# Editing a minibinder against nucleoid-associated protein DEA65_05225

The target is the bacterial nucleoid-associated protein DEA65_05225.

Target sequence: MFNKGNMSKMLKQAQAMQSKMADVQEELNDIIIEESTSDLFTVKLNGKMDILDVQLSDDSMEEEKDVLEDIILSTMNKALRKAQDESQSRMNAVTGNMLGGLNLPGM

Starting binder: SPEAERRRAALKLVQEGLNELIPLIKEVLASDDGSEEGEKNKEKVIKGAKLVIAMAESFAGRDYDAVAEYAEQFVEVMN

The two are predicted to dock like this:
């Protein structure tokens, strides 16, 4: 039997999750991911995957084009994966709180 | 990136599920009159909440296709 106590608790949890998800979205702008490969190429992203900075070292200008292109691609993919992992990790904390407090009627 | 777009779309679906579920919970809390409509709304809350939980679990597991599948079921339940 569904009761108002369980429904009210579910409402509070749903509202808290809604608010926290919005907060995490805002906070992703402040998370900085920096990746560098062989001191030749460095990229900085934020948690929303905006590219904030790219830098090539002077030594990178001595590399063959194909080698430098591979380094850039590898560094960028690594940075994007870390940004995705950080965003997912923060959202897991929000969803975990909702699941832990939710009371559904029994069978 | 294609993965980032899929994640953003999946997150939006979870948020939309919450945005639709919350008003229905409030309606059920405001009314418990034993009517057929009232009992349907309670059933919608139970089914809808389970689907939002399934969407959130799927999102945590990076299964964005599953998020979309549960969201389709959620739309059906809420209609």

All structures and binding changes described here are computed predictions, not measurements.

## Design 1: A60->N

The A60->N variant's affinity for the target is estimated to be higher than that of the starting binder. In the binder's second helix, alanine only grazes target Q88, N92 and T95. Asparagine rests against T95 and hydrogen-bonds to it, suggesting that a small, neutral amide suits this polar patch. This design becomes the baseline, the best so far, on which further edits are made.

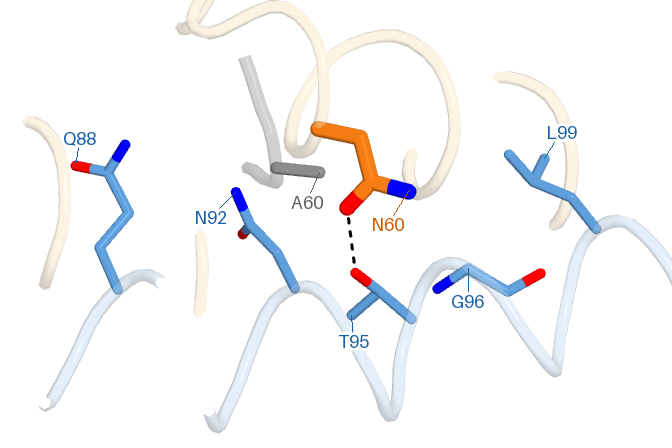
A60->N, with the old side chain in gray, the new one in orange and target Q88, N92 and T95 in blue. Each close-up shows one of several predicted models, with close polar atoms joined by dashes; a bond that most other predictions lack is treated as absent in the text.

## Design 2: A4->H, I22->V, K50->Y, N60->L

According to the prediction, this variant binds worse than the baseline. H4 and Y50 reach target M49 and M107, and V22 keeps isoleucine's partners. L60 lies against target N92 and T95 but cannot make asparagine's hydrogen bond. That loss may contribute, although the four edits cannot be separated. None is kept.

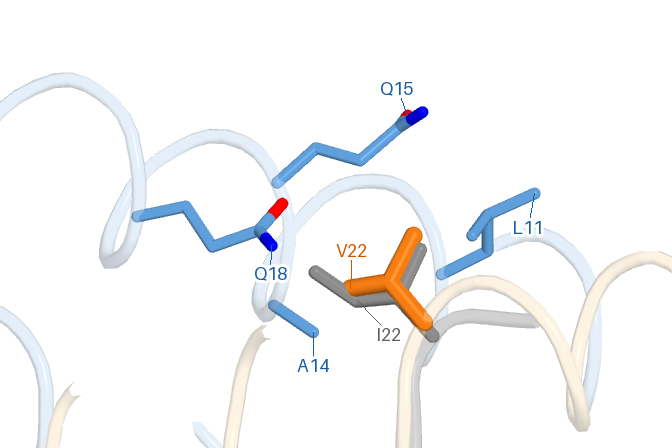
I22->V beside target L11, A14, Q15 and Q18.

## Design 3: L18->I, I22->T, N60->Y, R62->Q

Introduced into the baseline, these edits produce a large predicted loss in binding, and no reliable complex emerges. In the baseline, L18 and I22 of the binder's first helix both lie against target A14 and Q18. Reshaping this nonpolar pair and adding a hydroxyl may spoil the fit, as may a bulky ring in place of N60. The baseline stands.

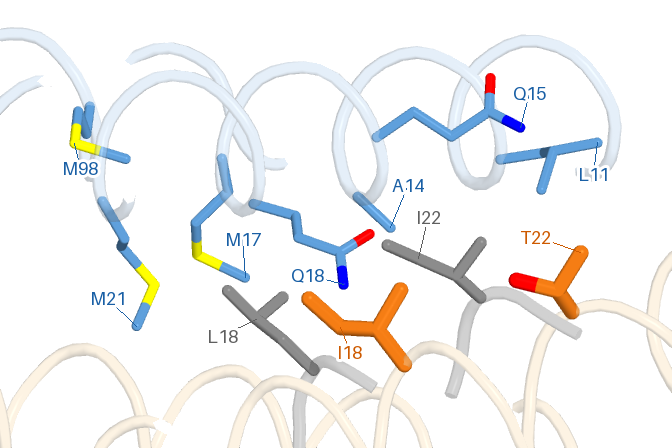
L18->I and I22->T near target A14, Q15, M17 and Q18.

## Design 4: Q15->V, K50->V, E57->F, F59->T

This variant's affinity is estimated to be far lower than the baseline's, and its placement is uncertain. Valine cannot reproduce the hydrogen bond from binder Q15 to target Q25, and threonine removes the F59 ring that covers target M91. Either could matter, but neither is tested alone. The edits are dropped.

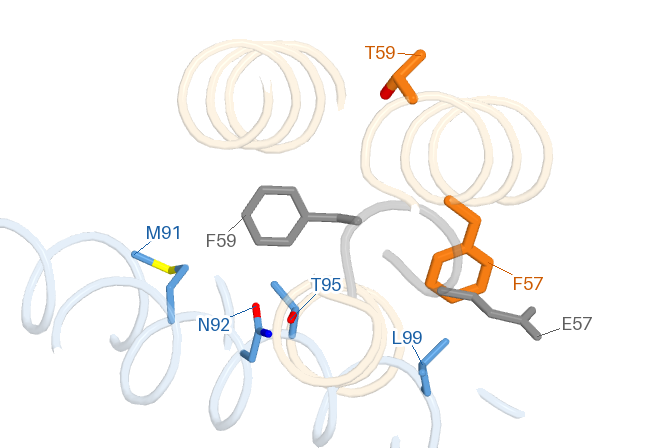
E57->F and F59->T, overlaid on the baseline pose, with target M91, N92, T95 and L99.

## Design 5: R62->Q

According to the prediction, R62->Q binds much like the baseline and is not adopted. The arginine, in a binder loop, leans on target Q88, which glutamine only brushes. Neither that contact nor the positive charge appears to contribute much.

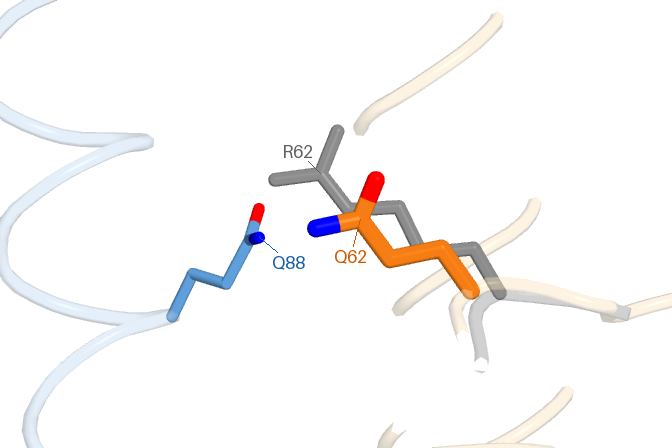
R62->Q beside target Q88.

## Design 6: V14->T, I22->A, S35->D, R62->G

Together these edits produce a predicted loss in binding and are discarded. T14 loses valine's contact with target M21, and A22 is too short to sit snugly against target A14, Q15 and Q18. D35 stays clear of the target, while G62 lets go of target Q88. Reduced nonpolar packing along the binder's first helix is a plausible cause.

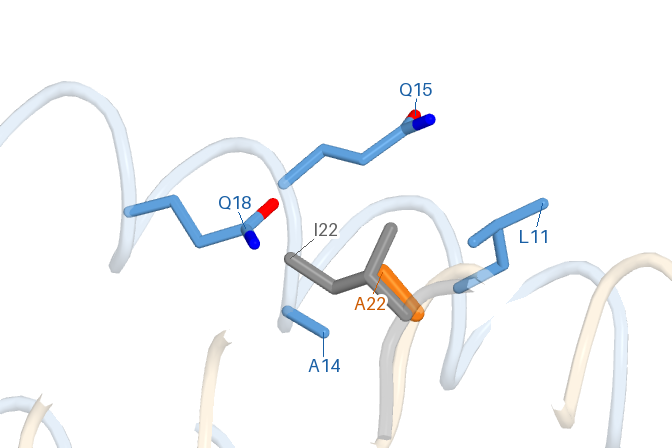
I22->A facing target L11, A14, Q15 and Q18.

## Design 7: E3->Q, R7->P, L18->S, F59->Y

The estimated affinity of this variant is close to the baseline's. Q3 remains peripheral, P7 gives up a hydrogen bond to the backbone of target S87, and S18 retains little of leucine's packing. Meanwhile, Y59 keeps target M91 and adds a backbone hydrogen bond with target Q88, and the binder's second helix gains contacts with target L104 and P105. Gains may offset losses, so no single edit is shown to be harmless. The baseline stays.

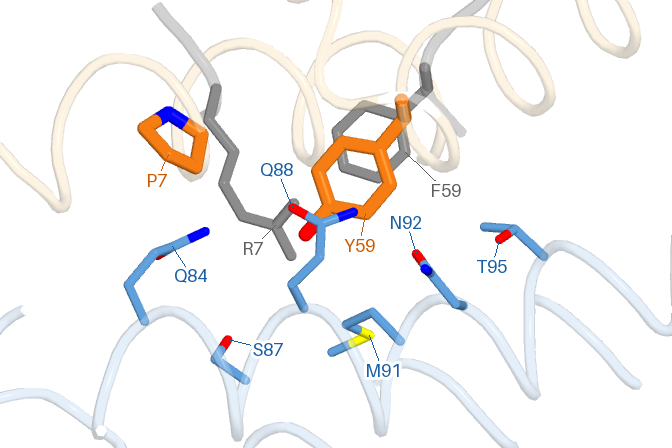
F59->Y and R7->P near target Q84, S87, Q88 and M91.

## Design 8: R62->G

Introduced alone, R62->G produces essentially no change in predicted binding and is not kept. The loop residue loses target Q88, while binder R7 gains hydrogen bonds to target N92 and the Q88 backbone. R62 again looks dispensable, which points to the other edits as the source of the loss in design 6.

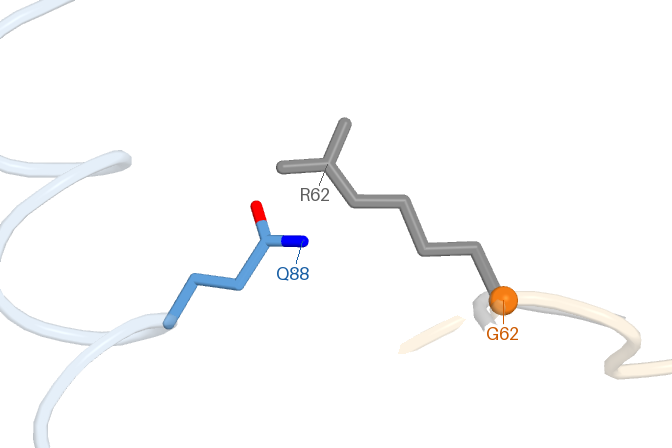
R62->G beside target Q88.

## Design 9: I22->Y

The I22->Y variant's affinity is estimated to be far below the baseline's, with no dependable bound arrangement. Isoleucine fits against A14, Q15 and Q18 on a target helix. Tyrosine's long, rigid ring probably cannot be accommodated between the closely packed helices. I22 stays.

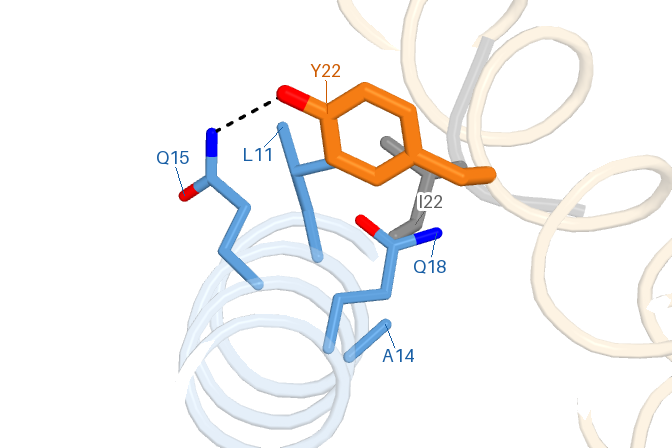
I22->Y with target L11, A14, Q15 and Q18.

## Design 10: L29->W

According to the prediction, L29->W binds far worse than the baseline. Near the end of the binder's first helix, leucine nestles among target K4, M7, S8 and L11. Tryptophan loses L11, and binder D32 and A49 lose target K4 and M10, respectively. The broad indole seems to disturb the surrounding fit, and leucine is retained.

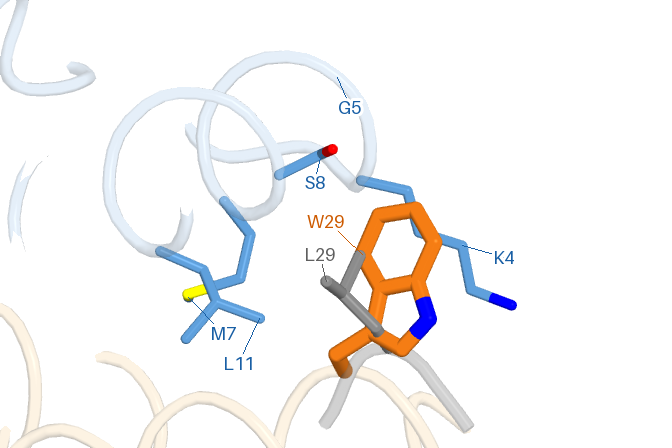
L29->W among target K4, M7, S8 and L11.

## Design 11: N19->L

N19->L produces no appreciable change in computed binding and is not adopted. In the binder's first helix, asparagine hydrogen-bonds to target Q18, whereas leucine simply lies against it. Either packing replaces the bond's contribution, or the bond is worth little.

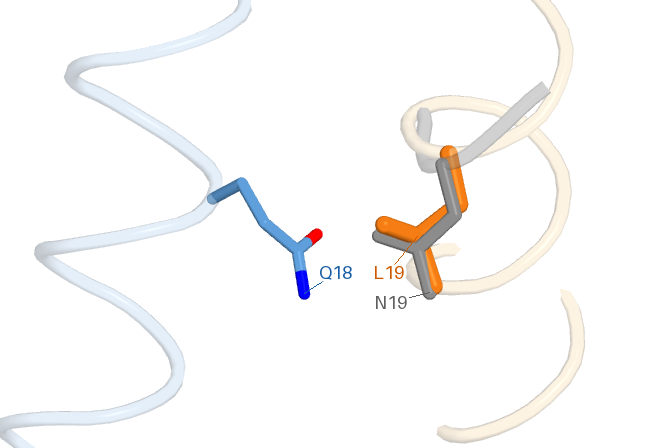
N19->L beside target Q18.

## Design 12: I22->Y, A49->I

This variant's affinity is estimated to be much lower than the baseline's, and it cannot be placed reliably. A49, in the binder's second helix, contacts target M10 in the baseline. Enlarging it does not rescue Y22, which is enough alone to cause a large predicted loss, so the effect of I49 remains unknown. Neither edit is kept.

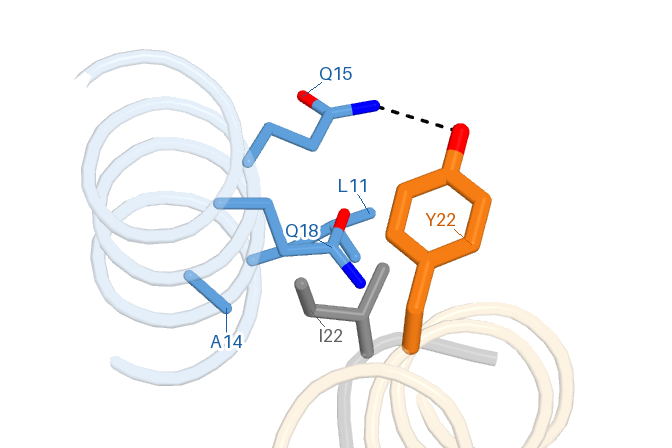
I22->Y near target L11, A14, Q15 and Q18.

## Design 13: Y64->F

According to the prediction, Y64->F binds better than the baseline. The tyrosine, in the binder's third helix, has no persistent target contact in the baseline, and phenylalanine only skims target Q88. These contacts do not explain why removing the hydroxyl helps. F64 joins N60 in the new baseline.

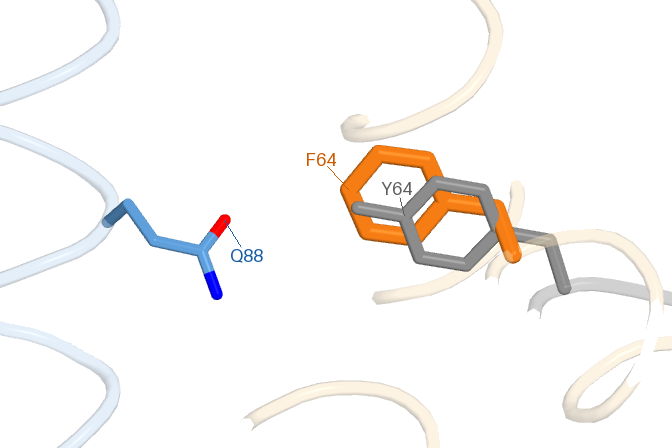
Y64->F beside target Q88.

## Design 14: A4->V, R7->Y, K42->E, E57->A

Introduced together, these edits produce a predicted gain in binding. The most visible change is early in the binder's first helix, where R7 meets target S87 and Q88. Y7 hydrogen-bonds to both and also spreads over target M49 and Q84, as suits a ring that offers a flat face and a hydroxyl.

V4 and A57 retain target M49 and L99, E42 eases away from target F2, and binder D32 gains a salt bridge with target K4. Tyrosine's share of the gain is not isolated. All four edits enter the baseline.

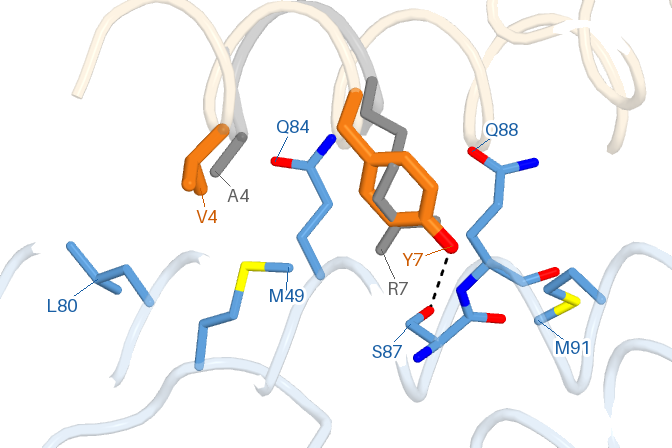
R7->Y and A4->V with target M49, Q84, S87 and Q88.

## Design 15: I22->S, L29->E

This variant's estimated affinity falls far below the baseline's. S22 trades isoleucine's packing for a hydrogen bond to target Q18. E29 bonds to target S8 but loses target L11, and the salt bridge from binder D32 to target K4 disappears. The new hydrogen bonds probably cannot repay the loss of nonpolar contact. Both edits are dropped.

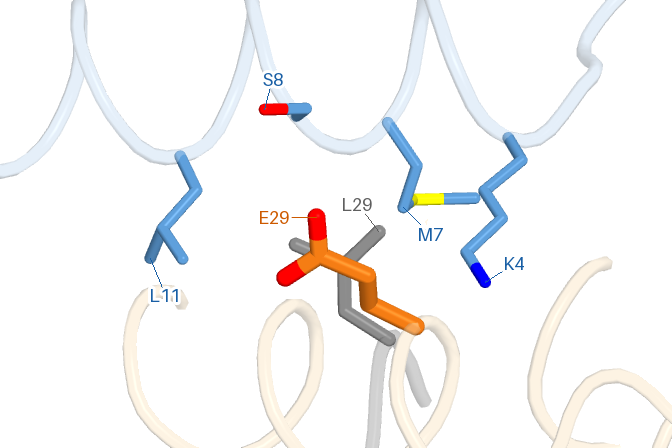
L29->E among target K4, M7, S8 and L11.

## Design 16: N19->P, A56->S

According to the prediction, this variant binds better than the baseline. In the binder's second helix, S56 keeps target T95 and also reaches target M98. P19 replaces a hydrogen bond to target Q18 with packing, while binder I22 gains target L11 and binder Q15 loses target M21. Proline often bends a helix and might reseat this one, but either edit could be responsible. Both are carried forward.

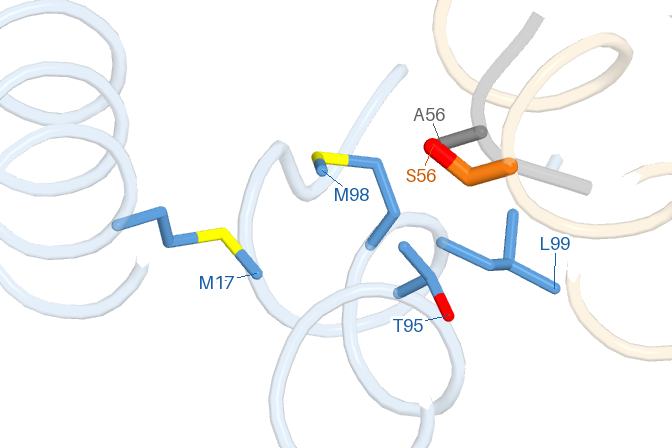
A56->S near target M17, T95, M98 and L99.

## Design 17: N60->D

N60->D produces a large predicted loss in binding and leaves no trustworthy complex. In the current baseline, N60 hydrogen-bonds to target N92. Aspartate is almost the same size, but it is charged and lacks the amide's hydrogen-bond donor. The patch likely needs that donor or penalizes a partly buried charge. N60 stays.

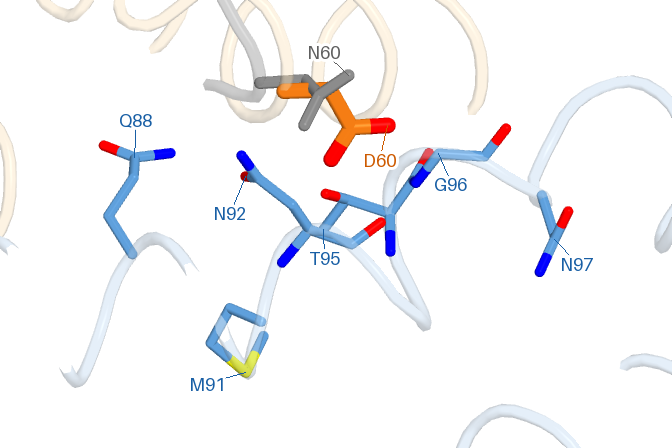
N60->D, overlaid on the baseline pose, with target Q88, M91, N92 and T95.

## Design 18: I22->S

The I22->S variant's affinity is estimated to be far lower than the baseline's, and its bound position is unresolved. Isoleucine spans target L11, A14, Q15 and Q18, a surface that small, polar serine presumably cannot cover. This edit alone could therefore account for design 15. It is not kept.

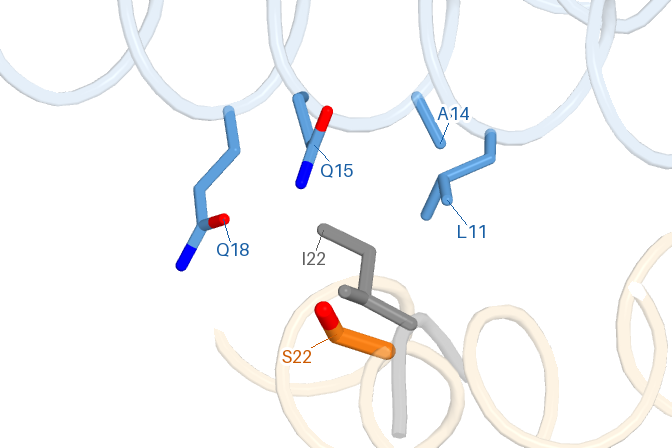
I22->S, overlaid on the baseline pose, with target L11, A14, Q15 and Q18.

## Design 19: L18->W, I25->F

According to the prediction, this variant binds far worse than the baseline. F25 keeps target M7, M10 and L11 and adds A14, but W18 loses target Q18 and M98. Binder V52, I53 and S56 also lose M98, suggesting that the added bulk disrupts packing shared by the binder's first two helices. Neither edit is retained.

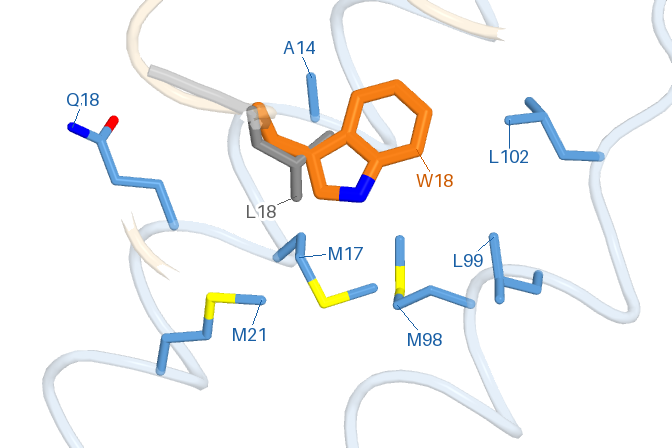
L18->W among target A14, M17, Q18, M98 and L102.

## What the predictions favor

The best overall is design 16, which is predicted to bind far better than the starting binder, through a confidently modelled interface. It carries A4->V, R7->Y, N19->P, K42->E, A56->S, E57->A, A60->N and Y64->F.

Final binder: SPEVERYRAALKLVQEGLPELIPLIKEVLASDDGSEEGEKNEEKVIKGAKLVIAMSASFNGRDFDAVAEYAEQFVEVMN

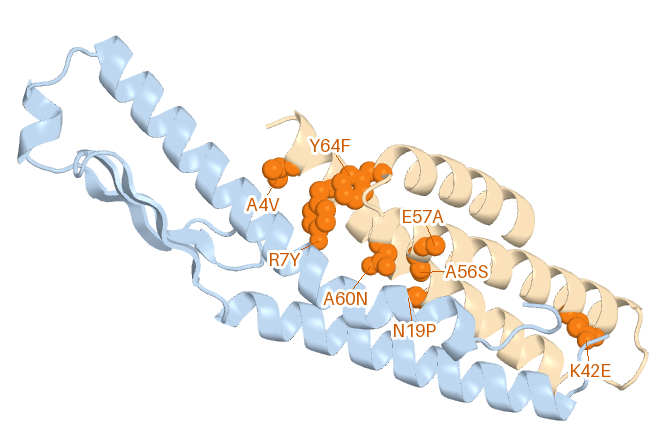
The final complex, with the target in pale blue, the binder in pale orange and side chains changed from the start as orange spheres.

The predictions favor medium-sized aliphatic side chains along the binder's first helix, where L18, I22, I25 and L29 cover the target from K4 to Q18. The evidence is firmest at position 22, which accepts neither tyrosine nor serine, and at 29, which rejects tryptophan. Position 18 is less clear, since serine is tolerated there alongside other edits. From the binder's second helix, V52, I53 and S56 gather around target M98, and F59 covers target M91.

On the more polar target stretch from Q84 to T95, the predictions favor neutral hydrogen-bonding groups. Binder N60 is supported by single edits, while Y7 and S56 are supported only in combinations. Nearby, phenylalanine is preferred to tyrosine at binder position 64, and positions 19 and 62 tolerate varied side chains.

The changes to avoid, by these predictions, are large rings in the aliphatic row, small polar residues in place of I22, and a negative charge at binder position 60.